# Editing an antibody Fv against a small Roseovarius protein

The target is a putative small protein from Roseovarius: MTPRRISPQSLLSRIATLRRRHQDIDARITTEHQRPMPDMAMLKRLKQERLGLKDAIHVTRMMLGRIQPDTVRTG

The starting Fv, with heavy (HC) and light (LC) chains each numbered sequentially: VH: QVQLVESGGGSVQPGRSLRLSCEASGFFFRYALMHWVRQPPGKGLEWVSSISFDGGDTAYADSVKGRFTISRDNARNSLYLQMNSLRLEDTAFYYCAKTSYFEGSNTFAIEYWGQGTLVTVSS VL: QSVLTQPPSASGTPGQRVTISCSGSSSIIGRYDIYWYQQLPGTAPKLLIYRNDNRPSGVPDRFSGSRSGTSASLAISGLRSEDEADYYCAALDISSGFHVVFGTGTKVTVL

Structure prediction before any mutation:
């Protein structure tokens, strides 16, 4: 079976999904920081996930830019 | 700290199968672009396969297409390589590898490697 | 398929400068950034240079990279016995962002 080519629409959908998740993680970090006794282990895990999401978003945007350079706008 | 530990290597006869595993820690595996790279003893590096963070996109070297399958289990932080119809030329150390993004240079590269697992295919 | 070609070996005495070339076999890949890996005997490769001339934290400044067209060079100045290793260039294939092409490798010997 021949591998399918990656479509620009698929990459854009992935970026949108990853950004939504990043926003959710940001909100959870903010909420936990506002607690009287924040769970520092949870904050560490959330911040690590936020960092991983940033990497995934950027890798996906670079893939899109290499396929169709003039379709990538500032994010 | 990032750690990648490969396992599943061994000696097999041509035509048989092996499954390699790589256990990852120290980063959020589910968001990482992952690779298998092999090196025949005394020879150079050869890219084998890559998989996107969600598993939806895979790529293979022509020498292994149709015989090898890369997969991942993000709940277990594990990367796999299913190797079917093994040949003498598949004898190599197999490395699990992770791509990192370098923000200051706006690029990505394979940065972290495991120690490798040896696959020997011989009669 | 595209191949990155390196000399099979290079040598120098301690303190000398050694350069390793890396060139594309057909220029089909085009304007790719070049990466360099050092592999000490019995170990996994280590990222030495990324995007032609950048060093990761912890890599001494006596390692430098440069690029001209589809050709690149790694230079090791002030050669030391611990630099005796195999060196590989690498490039990313544009088509999917997943493909990696490794150079043929250069064994550096310190005389």
């Amino acid at each position: 079976m021949t591998p399918r080519r990656i479509s620009p629409q698929s990459l854009l959908s992935r970026i949108a999904t990853l950004r939504r998740r990043h926003q959710d993680i940001d909100a959870r970090i903010t909420t936990e920081h506002q607690r009287p006794m924040p769970d520092m282990a949870m904050l560490k895990r959330l911040k690590q996930e936020r960092l991983g999401l940033k990497d995934a978003i950027h890798v996906t945007r670079m893939m899109l830019g290499r396929i169709q350079p003039d379709t990538v706008r500032t994010g | 700290q990032v750690q990648l530990v490969e396992s599943g290597g061994g000696s097999v006869q041509p035509g048989r199968s092996l499954r390699l595993s790589c256990e990852a820690s120290g980063f959020f595996f589910r968001y990482a672009l992952m690779h298998w790279v092999r090196q025949p003893p005394g020879k150079g590096l050869e890219w084998v396969s890559s998989i996107s963070f969600d598993g939806g996109d895979t790529a293979y070297a022509d020498s292994v297409k149709g015989r090898f399958t890369i997969s991942r289990d993000n709940a277990r932080n594990s990367l796999y390589l299913q190797m079917n119809s093994l040949r003498l030329e598949d004898t190599a150390f197999y490395y699990c590898a992770k791509t990192s993004y370098f923000e200051g240079s706006n690029t990505f590269a394979i940065e972290y490697w495991g120690q490798g697992t040896l696959v020997t295919v011989s009669s | 398929q595209s191949v990155l070609t390196q000399p099979p070996s290079a040598s120098g005495t301690p303190g000398q400068r050694v350069t390793i070339s890396c060139s594309g076999s057909s220029s089909i890949i085009g304007r790719y950034d070049i990466y360099w890996y050092q592999q000490l005997p019995g170990t996994a490769p280590k990222l030495l240079i990324y995007r032609n001339d950048n060093r990761p934290s912890g890599v001494p400044d006596r390692f430098s990279g440069s690029r001209s067209g589809t050709s690149a060079s790694l230079a090791i100045s002030g050669l030391r016995s611990e630099d005796e290793a195999d060196y590989y260039c690498a490039a990313l294939d544009i088509s999917s962002g997943f493909h990696v092409v490794f150079g043929t490798g250069t064994k550096v010997t310190v005389l």

All structures and binding effects here are predictions from modelled interfaces, not measurements.

## Design 1

HC p.Phe28Glu puts an acid in CDR-H1, where the phenylalanine lies against target Gln48 and Glu49. LC p.Gly97Phe adds a ring at a CDR-L3 position with no stable contact.

Predicted binding is essentially unchanged, and the starting Fv remains the current lead. HC Glu28 keeps both neighbours but brings like charge near target Glu49, while LC Phe97 reaches target Met63. Repulsion and added packing may offset each other.

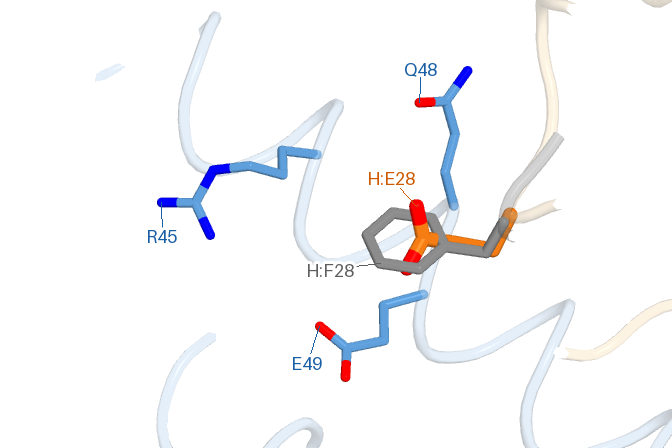
HC p.Phe28Glu, with the old side chain gray, the new one orange, and target Arg45, Gln48 and Glu49 blue. The close-ups each come from a single predicted structure, whose polar contacts are dashed; a bond that most other predictions lack is treated as absent in the text.

## Design 2

HC p.Tyr31Gly removes a ring that hydrogen-bonds to target Glu49 and covers Glu49, Gly52, Leu53 and Ala56. HC p.Tyr101Thr shortens a CDR-H3 residue that rests on target Asp55 and His58, hydrogen-bonding to the latter. HC p.Asp57Gly and LC p.Ile94Leu alter residues that graze target Ile6 and Arg66, respectively.

Computed binding goes down, and the edits are dropped. The complex cannot be placed reliably, plausibly because two broad contacts along the target helix are removed together.

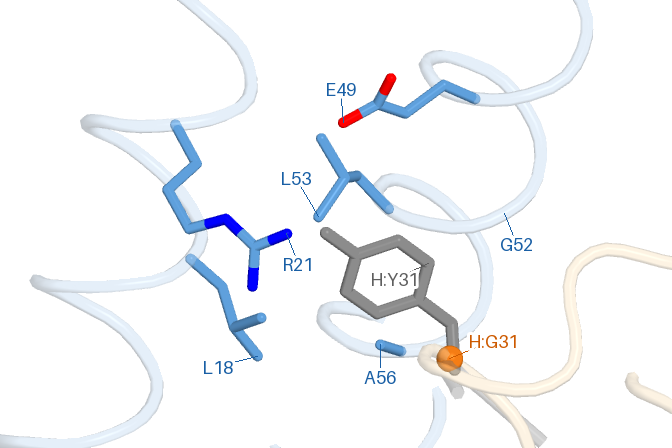
HC p.Tyr31Gly beside target Glu49, Gly52, Leu53 and Ala56.

## Design 3

HC p.Asp54Trp and HC p.Gly56Asp both fall in CDR-H2. The original aspartate only brushes target Arg14, and the glycine has no lasting contact.

The modelled interface improves, making this the current lead. HC Trp54 lies against target Arg14 and Leu18, and HC Arg30 is no longer close to the like-charged target Arg21. An indole can cover both leucine and the long arginine side chain, which probably helps. HC Asp56 makes no stable contact, although its contribution is not tested separately.

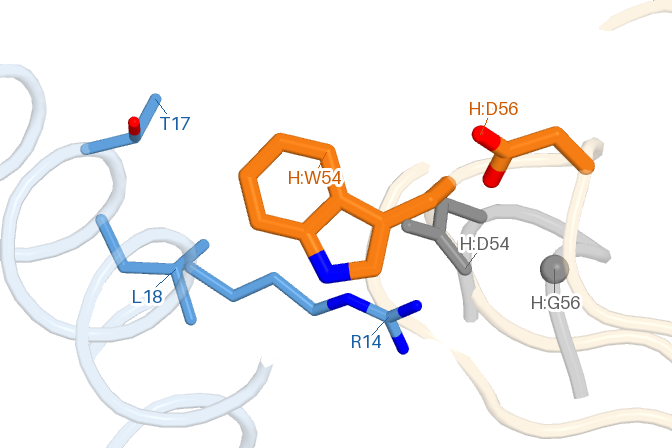
HC p.Asp54Trp and HC p.Gly56Asp with target Arg14, Thr17 and Leu18.

## Design 4

LC p.Ile28Gln and LC p.Gly30Asn introduce amides at two CDR-L1 positions that do not consistently touch the target.

The pair is predicted to be about neutral and is not kept. The binding pose shifts, but neither new residue finds a partner, suggesting that both lie outside the interface.

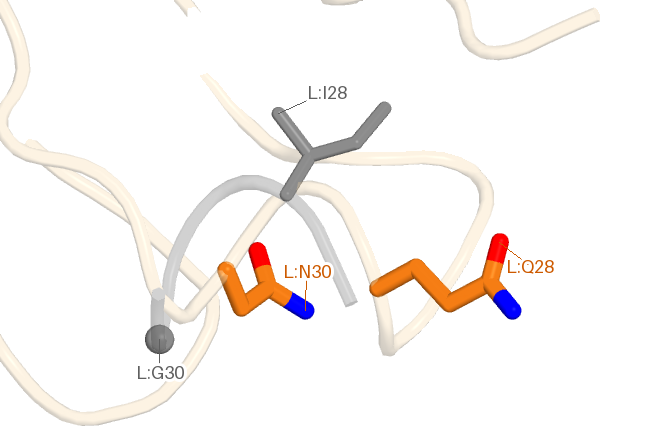
LC p.Ile28Gln and LC p.Gly30Asn, with the old binder superposed on the new pose and no target residue near enough to draw.

## Design 5

HC p.Trp54Asp takes the indole away from target Arg14 and Leu18. LC p.Phe98Ile replaces a CDR-L3 ring that sits against target Met63.

Predicted binding is reduced, so the current lead stands. HC Asp54 and LC Ile98 only skim target Arg14 and Met63, respectively. In the shifted pose, HC Phe53 meets that arginine and LC Ile94 that methionine, apparently without making up for the lost aromatic surface.

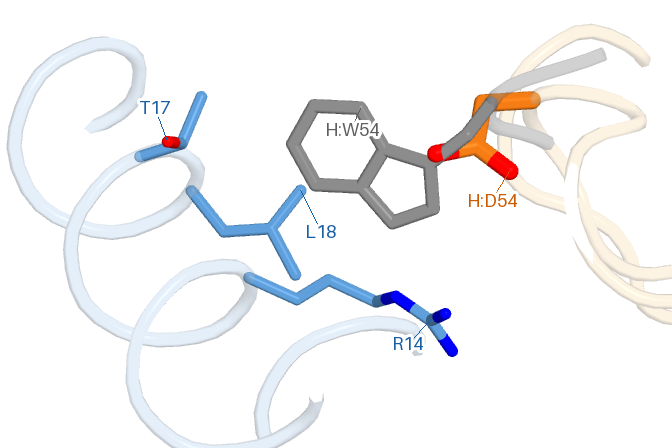
HC p.Trp54Asp facing target Arg14, Thr17 and Leu18.

## Design 6

HC p.Tyr31His changes the ring that hydrogen-bonds to target Glu49 and spans Gly52, Leu53 and Ala56. HC p.Asn106Gln lengthens a CDR-H3 residue in marginal contact with target Met62.

Computed binding falls sharply, and neither edit is retained. No dependable pose emerges. Small target residues such as Gly52 and Ala56 leave a shallow surface suited to a broad ring, and histidine may be too short to cover it while reaching Glu49.

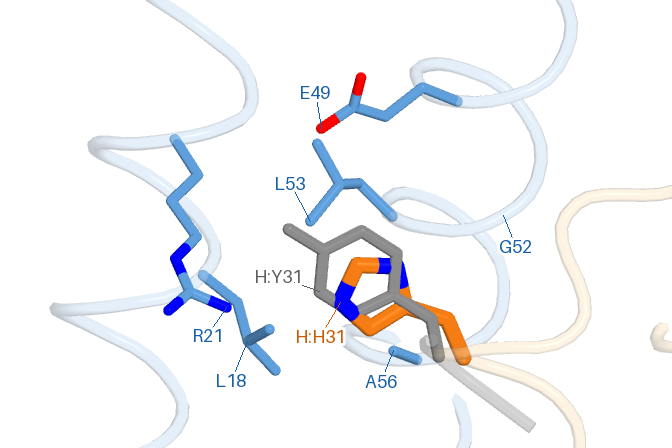
HC p.Tyr31His near target Glu49, Gly52, Leu53 and Ala56.

## Design 7

Three edits fall in CDR-H1: HC p.Phe27Glu, HC p.Phe28Arg and HC p.Tyr31Val. The first ring grazes target Gln48, the second lies on Gln48 and Glu49, and the third covers the patch around Gly52. LC p.Ser27Met changes a residue without a regular partner.

The combination is predicted to be strongly deleterious and is discarded. The binding geometry is uncertain, but stripping three aromatics from one loop probably removes much of its fit to the helix.

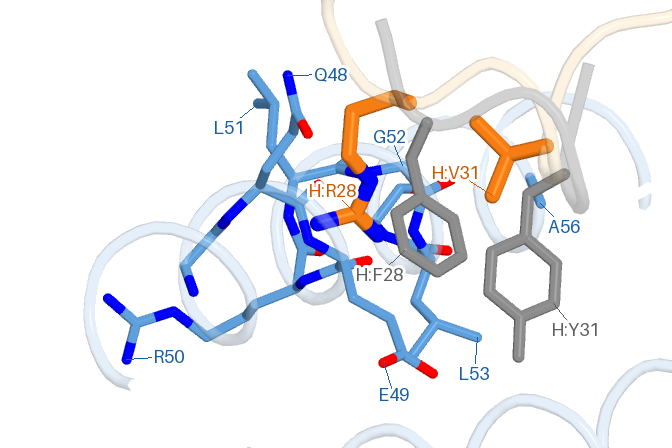
HC p.Tyr31Val and HC p.Phe28Arg, superposed on the earlier pose, with target Gln48, Glu49, Gly52 and Ala56.

## Design 8

HC p.Tyr31Asp replaces the hydrogen-bond partner of target Glu49. LC p.Ile94Asp replaces a side chain that, in the current lead, rests against target Met62.

The modelled interface deteriorates severely, leaving no trustworthy pose, and both edits are rejected. Carboxylates are costly to bury against nonpolar surfaces, and HC Asp31 might also repel target Glu49.

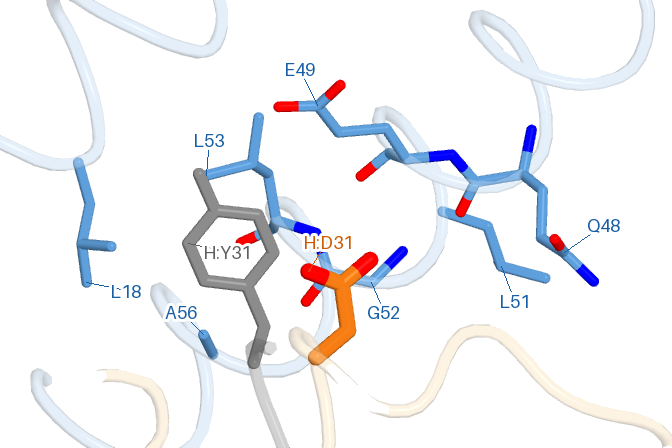
HC p.Tyr31Asp, overlaid on the earlier pose, with target Glu49, Gly52, Leu53 and Ala56.

## Design 9

HC p.Trp54His shrinks the ring on target Arg14 and Leu18, and LC p.Phe98Thr removes the ring on target Met63. HC p.Thr107Ile alters a residue that brushes target Met62, and LC p.His99Tyr one with no persistent contact.

Predicted binding is greatly reduced, and the current lead is kept. The pose is unresolved. As in design 5, two aromatic contacts give way to smaller residues, so lost packing is a reasonable explanation, though neither position is isolated.

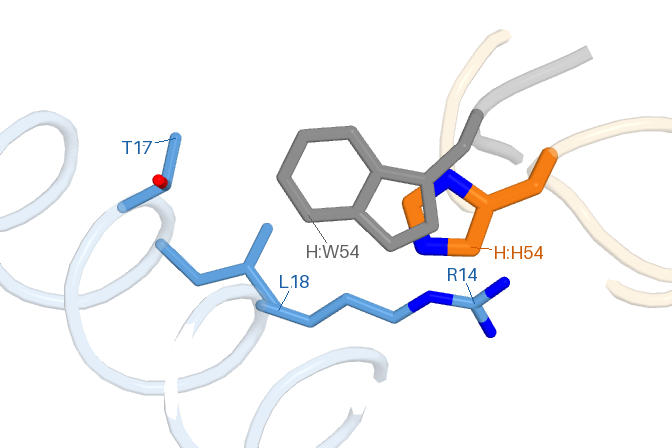
HC p.Trp54His alongside target Arg14, Thr17 and Leu18.

## Design 10

HC p.Phe28Leu exchanges the ring on target Gln48 and Glu49 for a branched side chain. LC p.Ile94Arg puts a positive charge where isoleucine meets target Met62.

Computed binding drops steeply, and the pair is set aside. Without a reliable pose, the reasons are tentative: leucine may fit the helix poorly, or the arginine may be repelled by nearby target Arg66.

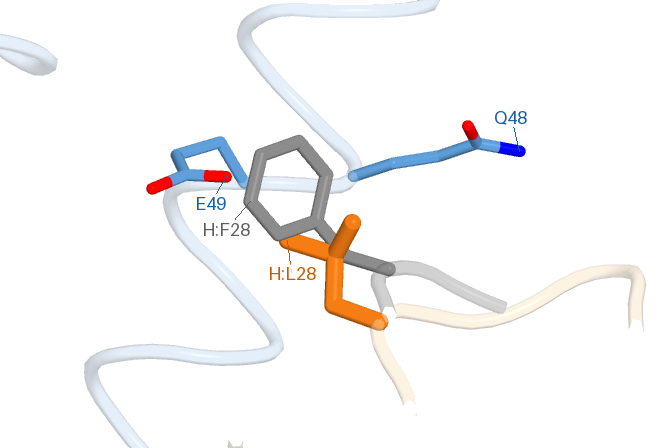
HC p.Phe28Leu next to target Gln48 and Glu49.

## Design 11

HC p.Phe28Leu again changes the contact with target Gln48 and Glu49, while LC p.Phe98Tyr adds a hydroxyl to the ring on target Met63. HC p.Asn106Leu edits a residue that skims target Met62, and HC p.Asp57Val one that now lacks a stable contact.

This set is predicted to be highly deleterious and is not adopted. No well-defined complex results. The leucine shared with design 10 is a suspect, but a buried hydroxyl beside the methionine could also be costly.

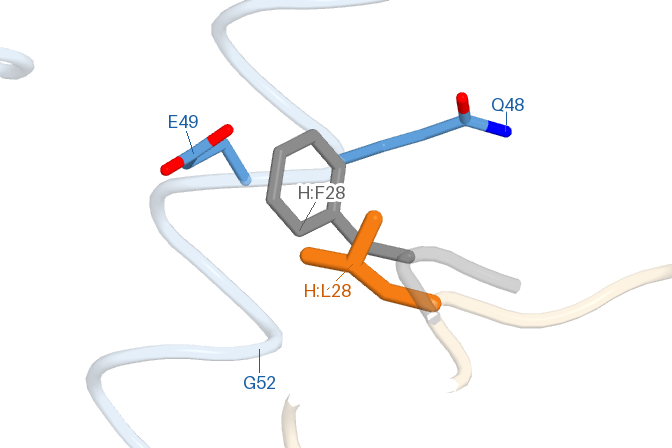
HC p.Phe28Leu with target Gln48, Glu49 and Gly52.

## Design 12

HC p.Phe28Asn substitutes a small amide for the ring on target Gln48 and Glu49. LC p.Ser95Glu extends a residue that lightly touches target Arg66.

Predicted binding is reduced, and the current lead holds. In a shifted pose, HC Asn28 keeps both neighbours. LC Glu95 forms a salt bridge with target Arg5 and lies against Arg66 and Ile67, while LC Ile94 gains target Met63. These added contacts do not explain the decline.

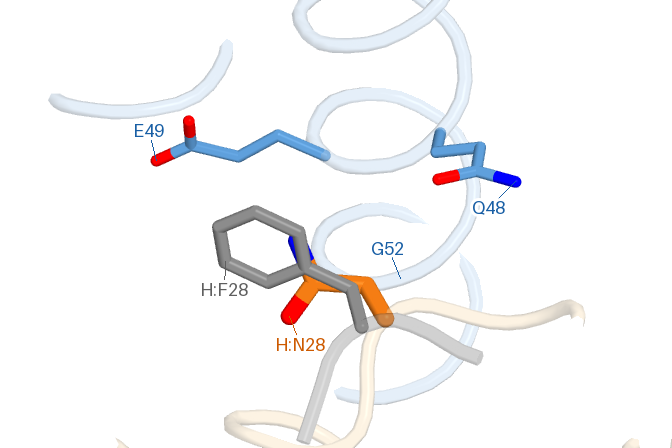
HC p.Phe28Asn opposite target Gln48, Glu49 and Gly52.

## Design 13

HC p.Phe28Leu and HC p.Tyr31Thr remove two rings lying along the target helix between Gln48 and Ala56. LC p.Ile28Leu and LC p.Gly30Tyr change positions with no consistent contact.

The modelled interface deteriorates markedly, with no credible pose, and the edits are abandoned. Because the two LC positions tolerate other residues in design 4, the HC edits are the likelier cause.

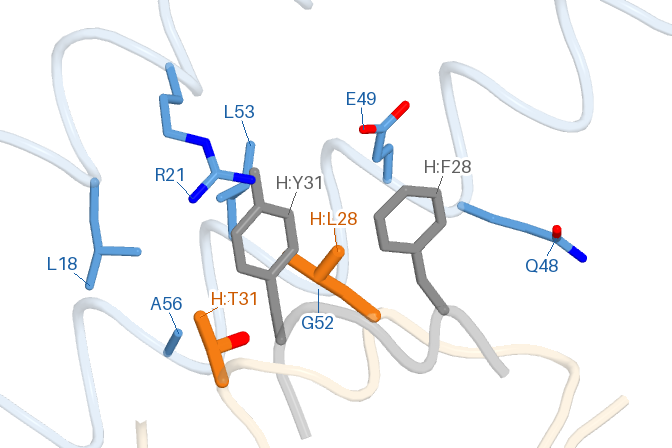
HC p.Tyr31Thr and HC p.Phe28Leu with target Gln48, Glu49, Gly52, Leu53 and Ala56.

## Design 14

HC p.Tyr31Lys places a positive charge where the ring meets target Glu49 and Gly52. HC p.Tyr101His changes the ring on target Asp55 and His58. LC p.Tyr32Gly and LC p.Ser96Asp affect residues without steady partners.

Computed binding goes far down, and nothing is carried forward. The pose is indeterminate. Lysine could in principle pair with target Glu49, but a flexible charged chain is probably a poor substitute for a flat ring. The other edits may add to the loss.

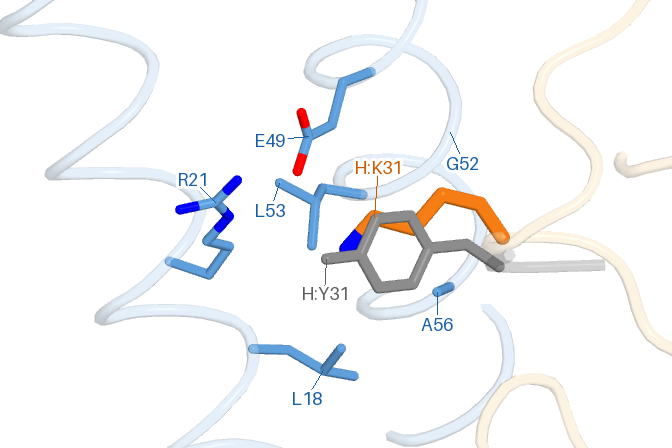
HC p.Tyr31Lys, placed on the earlier pose, with target Arg21, Glu49, Gly52 and Leu53.

## Design 15

HC p.Tyr31His revisits the ring over target Glu49 and Gly52, this time with LC p.Ser95Arg, at a serine that grazes target Arg66.

Predicted binding is much reduced, and the current lead stays. The complex again has no reliable geometry. Histidine fares badly here and in design 6 with different companions, which points toward a need for tyrosine, although repulsion between LC Arg95 and target Arg66 may contribute.

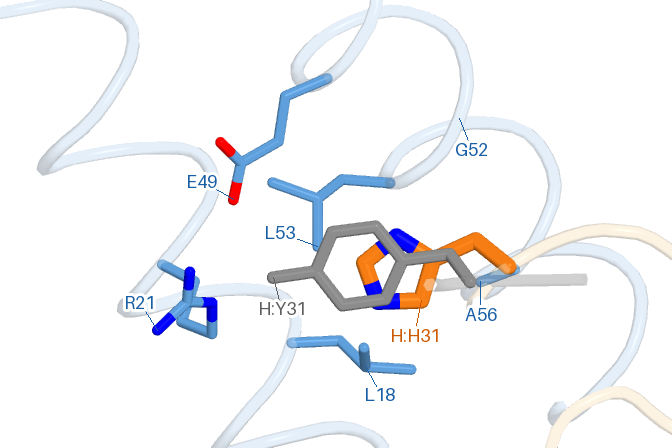
HC p.Tyr31His among target Leu18, Glu49, Gly52, Leu53 and Ala56.

## Design 16

HC p.Asp57Ile makes a CDR-H2 position hydrophobic, and LC p.Tyr32Glu adds an acid to CDR-L1. Neither old residue has a stable target contact in the current lead.

Computed binding goes up, and this design becomes the current lead. HC Ile57 nestles against target Met1, Ile6 and Met63, while LC Glu32 forms a salt bridge with target Arg66. The pose shifts, bringing LC Ile94 onto target Met63 and LC Ser95 onto target Arg66. Both edits give an idle position chemically suitable partners, so either may account for the gain.

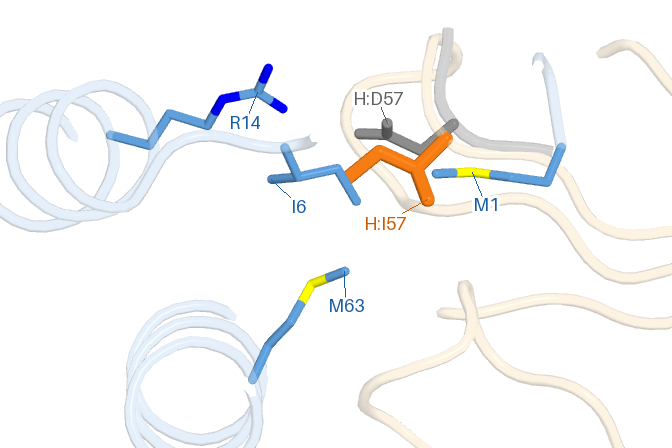
HC p.Asp57Ile, with the old binder superposed on the new pose, near target Met1, Ile6, Arg14 and Met63.

## Design 17

HC p.Phe53His changes a ring on target Leu18 and Ala56. LC p.Glu32Tyr reverts the acid paired with target Arg66. LC p.Ile94Glu replaces a contact with target Met62 and Met63, and LC p.Gly97Leu adds bulk where glycine brushes target Met1 and Met63.

Together the edits are predicted to be beneficial, and they are kept in the current lead. The pose shifts: LC Leu97 lies against target Met63 and Arg66, and both it and LC Glu94 make backbone hydrogen bonds with that arginine. Target Glu49 gains a salt bridge from HC Arg30 and a hydrogen bond from HC Tyr31.

There are apparent costs. HC His53 retains only target Ala56, LC Tyr32 merely skims target Met62 and Arg66, and HC Arg30 again approaches target Arg21. The salt bridge from HC Glu103 to target Lys54 disappears, as do the contacts of HC Phe108 with target His58 and LC Ser95 with target Arg66. The new interactions around target Arg66 and Glu49 may outweigh these losses, but no single edit can be credited.

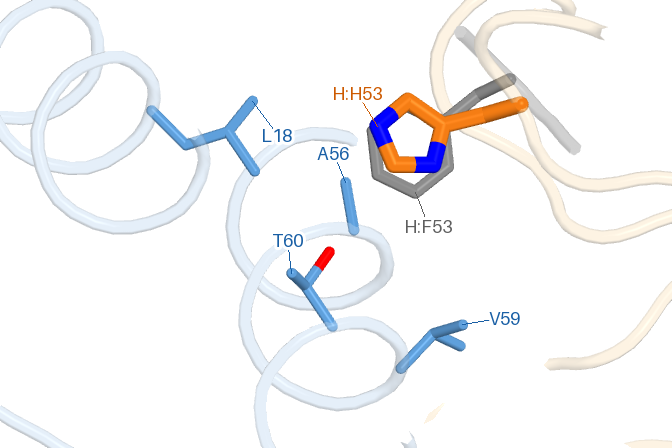
HC p.Phe53His with target Leu18, Ala56, Val59 and Thr60.

## What the predictions favor

Design 17 is the best overall, with predicted binding far above that of the starting Fv. It carries HC p.Phe53His, p.Asp54Trp, p.Gly56Asp and p.Asp57Ile, together with LC p.Ile94Glu and p.Gly97Leu.

Its sequence: VH: QVQLVESGGGSVQPGRSLRLSCEASGFFFRYALMHWVRQPPGKGLEWVSSISHWGDITAYADSVKGRFTISRDNARNSLYLQMNSLRLEDTAFYYCAKTSYFEGSNTFAIEYWGQGTLVTVSS VL: QSVLTQPPSASGTPGQRVTISCSGSSSIIGRYDIYWYQQLPGTAPKLLIYRNDNRPSGVPDRFSGSRSGTSASLAISGLRSEDEADYYCAALDESSLFHVVFGTGTKVTVL

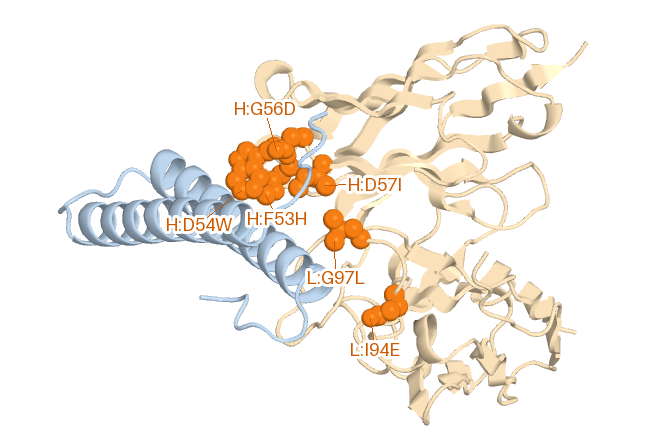
The final complex, with the target pale blue, the binder pale orange and side chains that differ from the start as orange spheres.

The predictions favor aromatic side chains along the target helix from Gln48 to Met63. HC Tyr31 has the strongest support: it covers the shallow patch around target Gly52 and hydrogen-bonds to Glu49, and every design replacing it loses predicted binding, though always alongside other edits. HC Phe28 on target Gln48 and Glu49, HC Tyr101 on Asp55 and His58, HC Phe108 on Val59 and Met62, and LC Phe98 on Met63 complete the row.

Around this core, the models favor hydrophobic bulk: HC Trp54 on target Arg14 and Leu18, HC Ile57 on Ile6, and LC Leu97 on Met63. Charged target residues also find polar partners in the final model, with Arg14 paired to HC Asp56, Glu49 to HC Arg30, Asp55 to HC Lys98, and Arg66 held by backbone hydrogen bonds with CDR-L3.

The predictions argue against smaller or charged replacements for HC Tyr31 and HC Trp54, against leucine at HC position 28, and against replacing LC Phe98. Edits at LC positions 28 and 30 show no computed benefit. Nor is a salt bridge a sufficient guide: design 12 gains one while predicted binding falls, and design 17 gives up existing ones while it rises.